# Mutating an antibody Fv against a Trifolium TF-B3 protein

The target is a TF-B3 domain-containing protein from Trifolium: MHVPPYFVGDLSDELDDLAYTHDDRFFDLSCEKTLNYFDVSSGYLLLPFDGFGEYAFHQTCTSIKLVDDCGNVWFCSLISVTFPCKHFKIGGQWSRLVAARRLTVGSVITFGAQPDANNETLYLILDP

The starting Fv, numbered sequentially along each chain: VH: QVQLVQSGAELKKPGASVKLSCKASGYTFTDFAVSWVKQATGQGLEWIGEIFPGINLVYYNEKFKGRATLTADKSTSTAYMELRSLRSEDSAVYFCARQLSAGRLDIWGTGTTVTVSS VL: DIQMTQSPSSLSASVGDRVTITCKASDHVFDDLAWYQQKPGQAPRLLISGASDLATGVPSRFSGSGTGKDYTLTISSLQPEDFATYYCQQSAGYTTTFGGGTKVEIK

In silico complex, binder last:
């Protein structure tokens, strides 16, 4: 009785190729949002100016990449809005991210950035 | 059947105001935005603004800010657009449209003609 | 505001022709680009959203392509009912803007 010296299809080797994990330092500045119907359905994600956007975004910035917790990159517009209050709208591929990750009303997302207003990327933790 | 029914034609003098209505049926009114679009005779399309009735959020084209007011009545599923201090260049057809997402206007009303003349 | 330059402003074509209409944006629109058809006396009708996503009930002869600032609507085989004016629309900027329109006429 002879056992082969190796397996074809070792499951652990296949799984190693797909792992992505955010660096914790991407979340030095963070914001948690529970998605409302607007965020899911309008094609825009709204983020607050106070406490997050004021430190995350340069006011002249018009684009942002979103990197989800699987490592997928989503190319988005970034719109600074002053009415009815200061906030930011994220458009572009946001609606595609919502569909691909099956986000719904009540989904909780944590956004990560650096507090230096030079972010070209936001990092997302998407709870199931 | 999803549809938007707009109010009838309006004839106004310069300096007056007009309030147009857009009644939605066949879908949950608070689920989508309503956009308003101007088209002067023989001209292209110009966005006025949009209202999100479910969260009572309104965005305006700067060109119309201060003269246009968008409102919605959730109990009657009706969006409104008021335009004040009318001028001759405000003569146009005004459309309302349901915004499916991110500027995607999938269902349109038939338009309301506004004529401003002295 | 992001300006949309649409070309040509008009064209004449025969039934069965391949028709191509272009829109150039003054800034990146991140595929937040839609195409509409409008016939005389009617409201616009959504054809394409998200640059390339065909709207419900729109025939497959319509297609959209492009990225960044440059976008194209193609009608692969023009039909008699395709006489209309076509508009592009961007929603990447604060102010939604439309192209100037392309009038498609049959020869």
């Amino acid at each position: 009785m002879h056992v082969p010296p190796y397996f074809v299809g070792d499951l652990s080797d296949e799984l190693d190729d797909l792992a992505y994990t955010h660096d914790d330092r991407f979340f030095d500045l963070s914001c948690e949002k529970t998605l409302n119907y607007f965020d899911v359905s309008s094609g825009y994600l709204l983020l607050p100016f106070d406490g997050f956007g004021e430190y995350a975004f340069h006011q002249t910035c018009t684009s942002i990449k979103l990197v989800d917790d699987c490592g997928n990159v989503w190319f988005c517009s970034l719109i600074s809005v002053t009415f009815p209050c200061k906030h930011f709208k994220i458009g572009g591929q946001w609606s595609r991210l919502v569909a691909a990750r099956r986000l719904t009303v009540g989904s909780v997302i944590t956004f990560g950035a650096q507090p230096d207003a030079n972010n070209e990327t936001l990092y997302l933790i998407l709870d199931p | 059947q999803v549809q938007l029914v707009q109010s009838g034609a309006e004839l106004k003098k310069p300096g007056a105001s007009v309030k147009l209505s857009c009644k939605a049926s066949g879908y949950t009114f608070t689920d989508f935005a309503v956009s308003w679009v101007k088209q002067a005779t023989g001209q292209g399309l110009e966005w006025i603004g949009e209202i999100f009735p479910g969260i009572n959020l309104v965005y305006y084209n700067e060109k119309f800010k201060g003269r246009a007011t968008l409102t919605a009545d959730k109990s009657t599923s009706t969006a409104y657009m008021e335009l004040r201090s009318l001028r001759s260049e405000d003569s146009a057809v005004y459309f309302c449209a349901r915004q499916l997402s991110a500027g995607r206007l999938d269902i349109w009303g038939t338009g309301t003609t506004v004529t401003v003349s002295s | 505001d992001i300006q949309m330059t649409q070309s040509p402003s008009s064209l004449s074509a025969s039934v069965g022709d391949r028709v191509t209409i272009t829109c150039k944006a003054s800034d990146h629109v991140f595929d937040d680009l839609a195409w509409y058809q409008q016939k005389p006396g009617q409201a616009p009708r959504l054809l394409i959203s998200g640059a390339s996503d065909l709207a419900t009930g729109v025939p497959s002869r319509f297609s959209g392509s492009g990225t960044g600032k440059d976008y194209t609507l193609t009608i692969s085989s023009l039909q008699p009912e395709d006489f209309a004016t076509y508009y592009c629309q961007q929603s990447a900027g604060y102010t939604t803007t439309f192209g100037g329109g392309t009038k498609v006429e049959i020869k």

All structures and outcomes here are computed predictions, and none has been tested experimentally.

## Design 1: light D32G and light G50A

Light D32G with light G50A scores far below the starting design. At the start, light Asp32 hydrogen-bonds to the backbone of target Gly92, and the light Gly50 backbone bonds to target Arg96. Glycine removes the carboxylate, while alanine may restrict the backbone at position 50. The variant has no reliable pose, so the cause stays open.

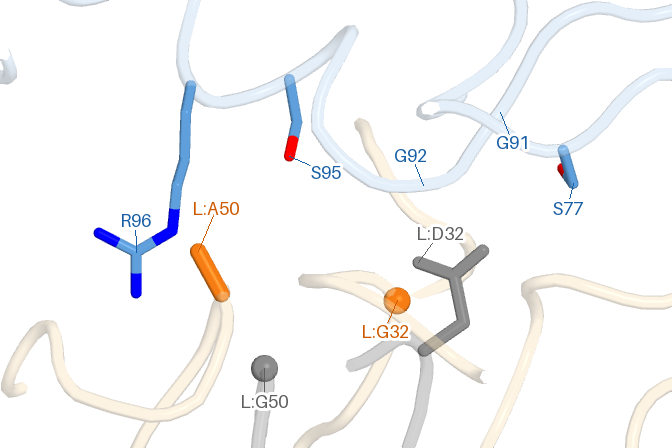
Light D32G and G50A near target Gly92 and Arg96, with old side chains gray, new ones orange and target residues blue. Only one of the repeated predictions is pictured each time, with dashes for its possible hydrogen bonds; the text follows the consensus of the predictions, so the two can differ.

## Design 2: light S91V and light G93L

Light S91V with light G93L is a large predicted loss. In CDR-L3, light Ser91 donates or accepts a backbone hydrogen bond with target Tyr44, and light Gly93 grazes target Ile79. The mutated Fv cannot be placed with confidence, perhaps because this loop lacks room for the added bulk.

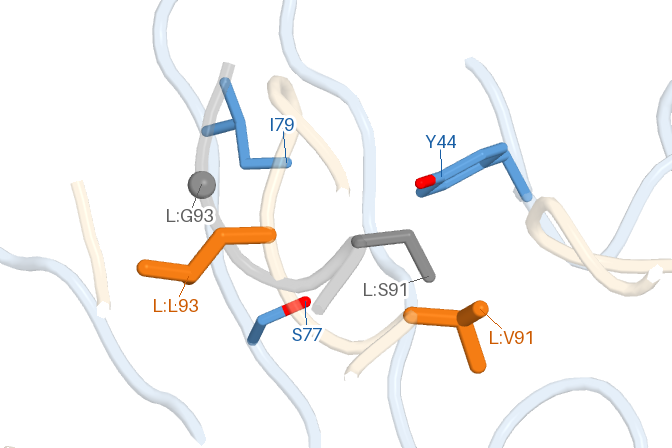
Light S91V and G93L beside target Tyr44, Ser77 and Ile79.

## Design 3: heavy Y59A and light F30L

Heavy Y59A with light F30L is expected to hurt greatly. Heavy Tyr59 lies against target Val81, His87 and Lys89 and hydrogen-bonds to the histidine, while light Phe30 covers target Ser63, Cys76 and Ser77. No dependable pose emerges without these rings. Their flat faces plausibly suit the target's strands, though their contributions cannot be separated.

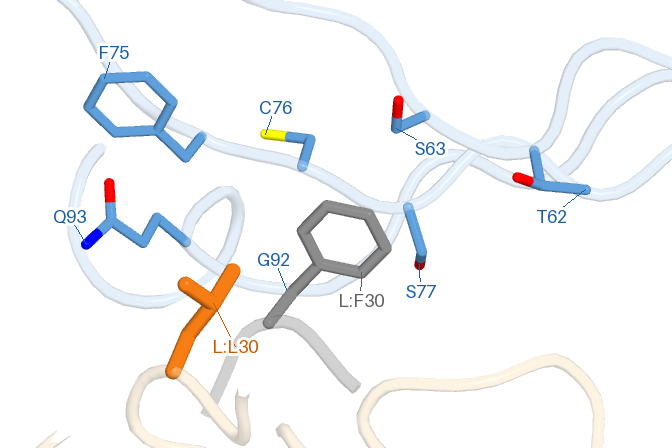
Light F30L near target Ser63, Cys76 and Ser77.

## Design 4: heavy D31K and light D32T

Heavy D31K with light D32T scores far below the start, which remains the current lead. Heavy Asp31 rests against target Tyr37, and lysine reverses its charge. Threonine replaces the light Asp32 carboxylate that bonds to target Gly92 with a neutral, branched side chain. The new pose is too uncertain to show which matters.

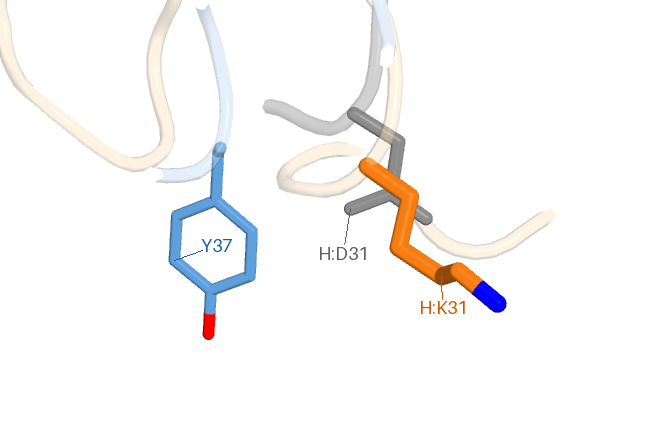
Heavy D31K beside target Tyr37.

## Design 5: heavy L100F and light T96W

Heavy L100F with light T96W is a predicted gain, and both mutations pass into the current lead. Heavy residue 100 only brushes target Ser41, before and after. Light Thr96 has no stable contact, whereas tryptophan just reaches target Tyr44. Elsewhere, heavy Gln99 gains a hydrogen bond to the target Ser42 backbone. The larger rings may settle CDR-H3 and CDR-L3, but their direct contacts explain little, and neither earns the credit alone.

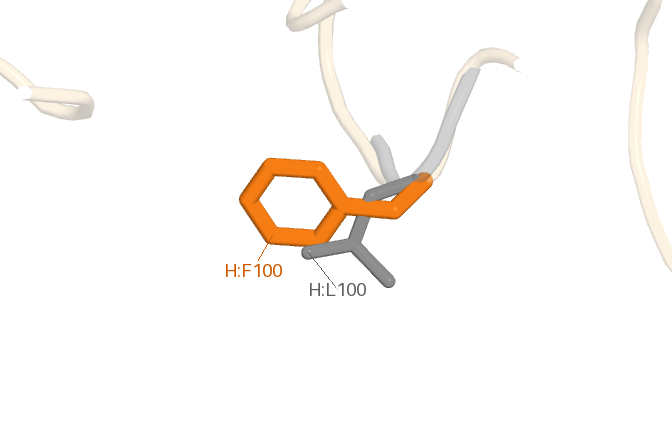
Heavy L100F, with no target residue near enough to draw.

## Design 6: heavy D31L and heavy S101T

Heavy D31L with heavy S101T scores below the current lead. Leucine keeps the aspartate's contact with target Tyr37. Heavy Ser101 skims target Ser41, Ser42, Gly43 and Ser95, and threonine retains all but the last. The heavy Gln99 bond to target Ser42 also disappears, suggesting a small shift in CDR-H3.

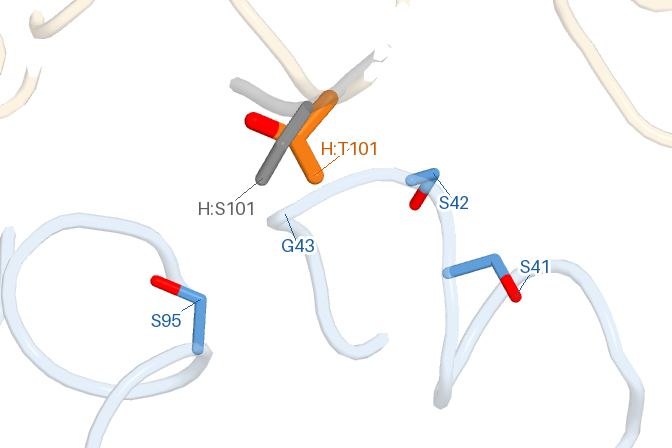
Heavy S101T near target Ser41, Ser42, Gly43 and Ser95.

## Design 7: heavy F32R and heavy V58I

Heavy F32R with heavy V58I scores about level with the current lead and is not kept. Heavy residue 32 trades a faint contact with target Tyr37 for one with Ser41. Heavy residue 58 loses its slight touch on target Phe83, and heavy Tyr60 stops packing there, while light Asp32 gains packing against target Gly92. These changes may be minor or may cancel.

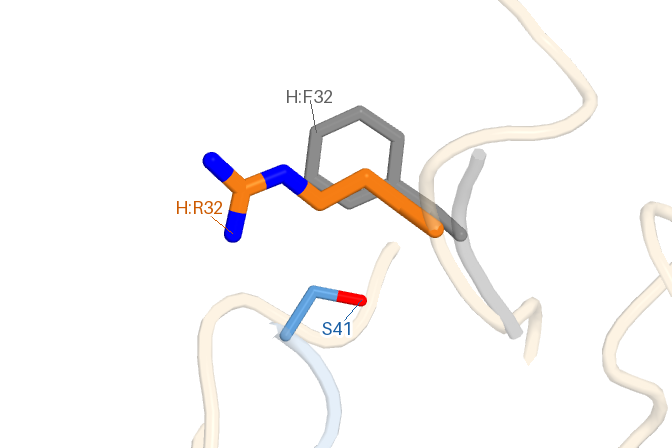
Heavy F32R beside target Ser41.

## Design 8: heavy Q99K and light F30L

Heavy Q99K with light F30L gives a large predicted loss. Lysine keeps the glutamine's bond to the target Ser42 backbone and adds packing against Ser42 and Tyr44. Leucine, however, only grazes target Phe75, Cys76 and Ser77, where the ring packs against Ser63, Cys76 and Ser77. New hydrogen bonds from heavy Asp31 to target Ser41 and light Asp32 to target Ser77 do not compensate. Looser packing or the cost of burying lysine's charge could be responsible.

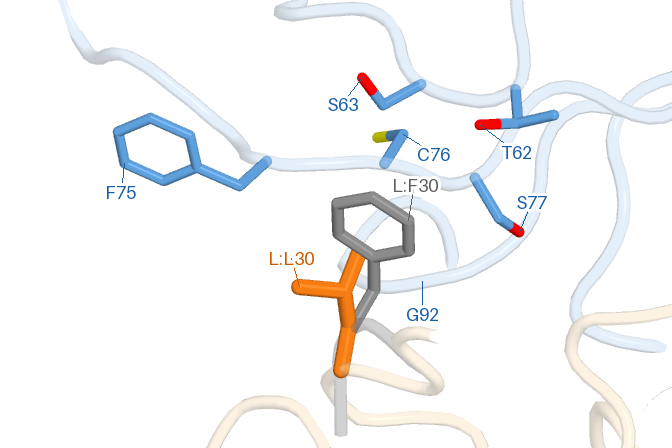
Light F30L facing target Ser63, Phe75, Cys76 and Ser77.

## Design 9: heavy F32L and light D32H

Heavy F32L with light D32H is expected to hurt badly. Heavy Phe32 has only a marginal contact with target Tyr37, whereas light Asp32 bonds to the target Gly92 backbone. A bulkier histidine may fit that spot poorly, but with two mutations and no trustworthy pose this remains a guess.

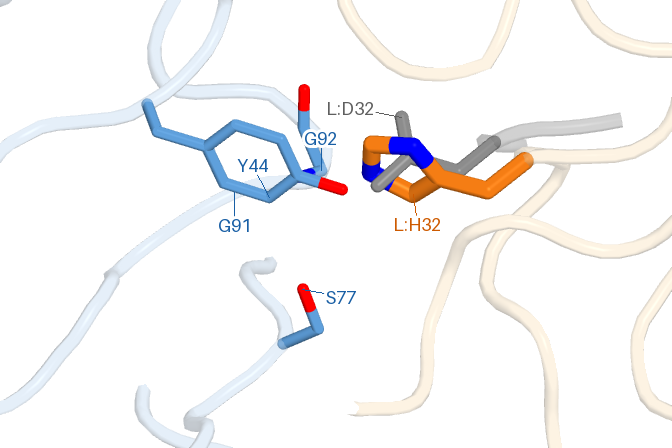
Light D32H near target Tyr44, Ser77, Gly91 and Gly92.

## Design 10: heavy F100K and heavy S101Y

Heavy F100K with heavy S101Y is a predicted loss. Lysine brushes target Ser41, as phenylalanine does, and also Ser42. Tyrosine replaces the serine's glancing contacts with packing against target Ser42. These contacts do not explain the loss. One possibility is that heavy Phe100 supports the loop's shape in a way a flexible, charged chain cannot.

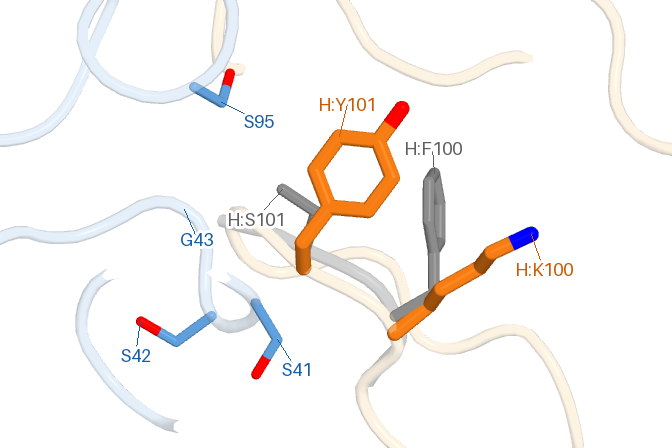
Heavy F100K and S101Y near target Ser41, Ser42, Gly43 and Ser95.

## Design 11: heavy Y59Q and light D53F

Heavy Y59Q with light D53F scores far below the current lead. Glutamine can hydrogen-bond but lacks the ring that heavy Tyr59 lays across target Val81, His87 and Lys89. Phenylalanine cannot form the salt bridge that light Asp53 makes with target Arg96. Either mutation could explain why no convincing pose is found.

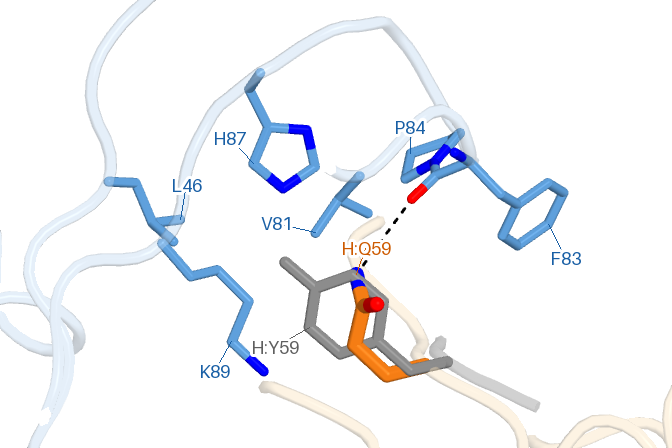
Heavy Y59Q near target Val81, His87 and Lys89.

## Design 12: light F30I and light A92L

Light F30I with light A92L is expected to hurt. Isoleucine packs against target Phe75 and Cys76 but gives up the ring's packing with Ser63 and Ser77. Light Ala92 merely skims target Ser77 and Ile79, and leucine sits more closely against Ser77. Together, the two aliphatic chains seem a poor substitute for one broad aromatic face.

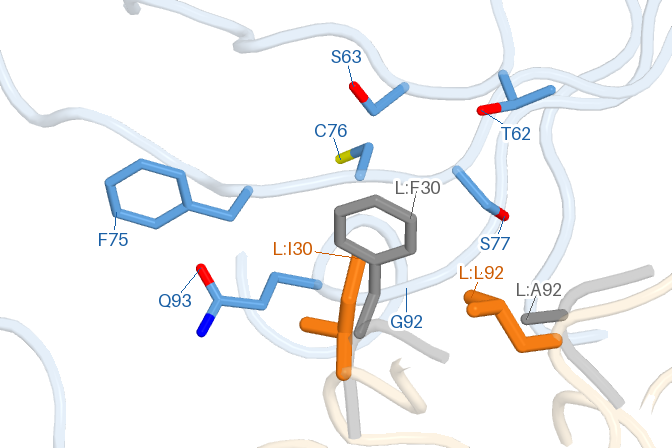
Light F30I and A92L near target Ser63, Phe75, Cys76 and Ser77.

## Design 13: heavy Q99R and light D32S

Heavy Q99R with light D32S scores below the current lead. Arginine preserves the bond to the target Ser42 backbone and adds packing with Ser42 and Tyr44, while serine preserves the bond to target Gly92. New hydrogen bonds join heavy Asp31 to target Ser41, light Asp31 to target Gln93, and light Ala92 to target Ser77. The contacts leave the loss unexplained, though, as in design 8, positive charge at heavy position 99 may be costly.

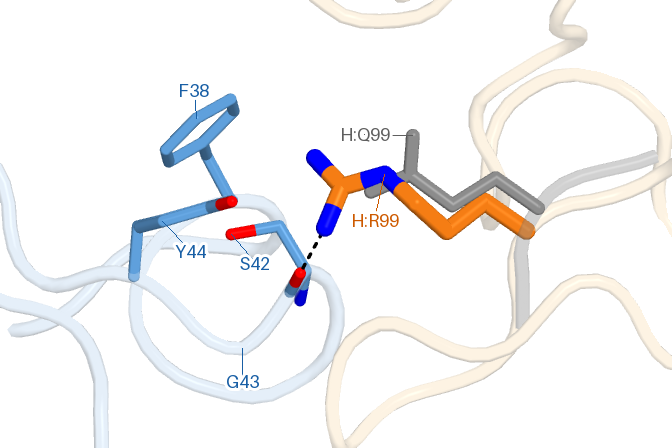
Heavy Q99R near target Phe38, Ser42, Gly43 and Tyr44.

## Design 14: heavy L57R and heavy F100Y

Heavy L57R with heavy F100Y brings a large predicted loss. Heavy Leu57 nestles against target Phe38 and Pro84, while heavy Phe100 scarcely reaches target Ser41. The variant has no reliable placement. Putting a charge on that nonpolar patch seems the likelier cause, although the added tyrosine hydroxyl is not tested separately.

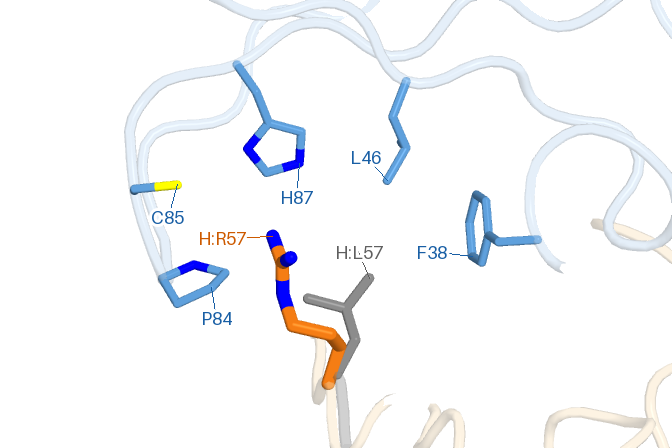
Heavy L57R, laid onto the earlier design's pose, near target Phe38, Leu46 and Pro84.

## Design 15: heavy P53A and light S91G

Heavy P53A with light S91G is expected to help, and both mutations join the current lead. Heavy residue 53 has no stable target contact in either form, and light Gly91 keeps the serine's backbone bond to target Tyr44.

The differences appear elsewhere. Heavy Phe32 now packs against target Ser41, heavy Gln99 packs against target Ser42, and heavy Ser101 forms a backbone-to-backbone bond with target Ser41. Light Asp32 loses its bond to target Gly92. Both mutations allow more backbone freedom, which may let the loops reseat, but their shares are unknown.

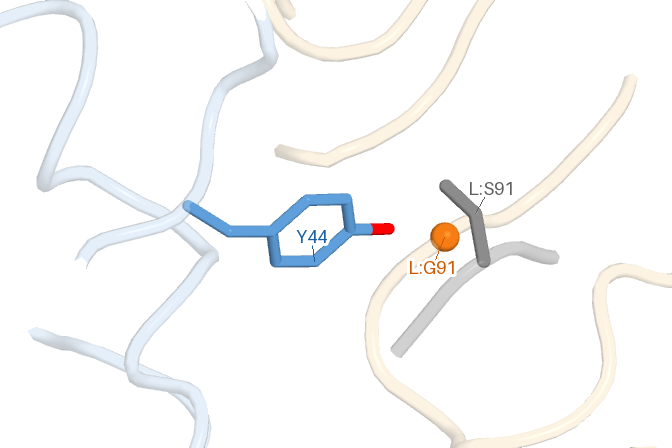
Light S91G beside target Tyr44.

## Design 16: light F30D and light D53Y

Light F30D with light D53Y scores far below the current lead. Light Phe30 now spans target Ser63, Phe75, Cys76, Ser77 and Gly92, with a backbone bond to Gln93, whereas light Asp53 no longer holds a steady contact. The variant's pose is uncertain, but swapping a well-packed ring for a small carboxylate is the more plausible cause.

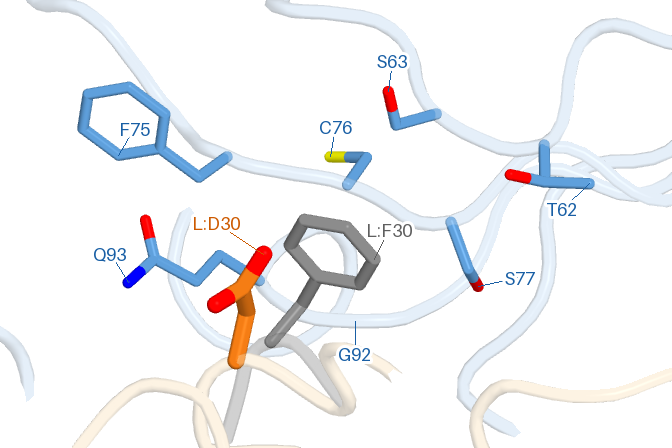
Light F30D, laid onto the earlier design's pose, near target Ser63, Phe75, Cys76 and Gln93.

## The final design

Design 15 is the best overall, carrying heavy P53A and L100F with light S91G and T96W. It scores far above the start, and its interface is predicted with moderate confidence.

Final sequences: VH: QVQLVQSGAELKKPGASVKLSCKASGYTFTDFAVSWVKQATGQGLEWIGEIFAGINLVYYNEKFKGRATLTADKSTSTAYMELRSLRSEDSAVYFCARQFSAGRLDIWGTGTTVTVSS VL: DIQMTQSPSSLSASVGDRVTITCKASDHVFDDLAWYQQKPGQAPRLLISGASDLATGVPSRFSGSGTGKDYTLTISSLQPEDFATYYCQQGAGYTWTFGGGTKVEIK

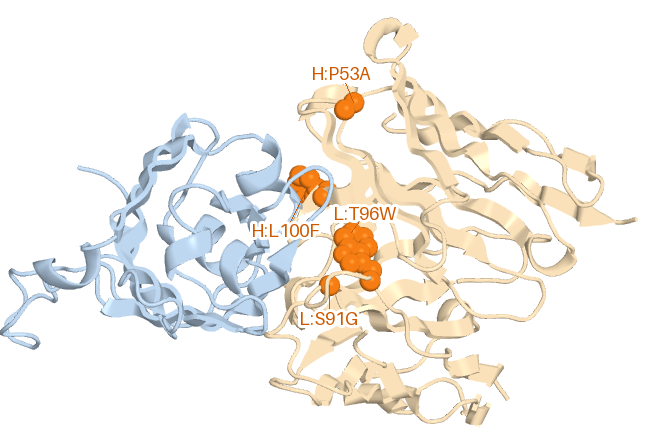
The final complex, with the target pale blue, the binder pale orange and side chains that differ from the start as orange spheres.

## What this target wants from a binder

The predictions favor aromatic rings against the target's strands: light Phe30 over target Ser63 and Phe75 to Ser77, and heavy Tyr59 over target Val81, His87 and Lys89. Every design replacing either ring scores lower. Light Tyr94, never mutated, covers target Ile79 and Val81. Nonpolar heavy Phe52, Ile55 and Leu57 gather around target Phe38.

Near target Ser41, Ser42 and Tyr44, the favored design uses neutral heavy Gln99 and backbone hydrogen bonds from heavy Ser101, heavy Gly103 and light Gly91. Light Trp96 both packs against target Tyr44 and hydrogen-bonds to it. Target Arg96 has an acidic partner at both the start and the end, first light Asp53 and finally light Asp31. Both gains come from positions with little direct side-chain contact, suggesting that loop shape matters too.

The predictions argue against positive charge at heavy positions 57, 99 and 100, added bulk at light positions 91 to 93, and replacing light Asp32, although its original hydrogen bond appears dispensable. Because all mutations come in pairs, each preference is an inference. Extra contacts alone do not ensure a predicted gain, especially when aromatic packing is given up to make them.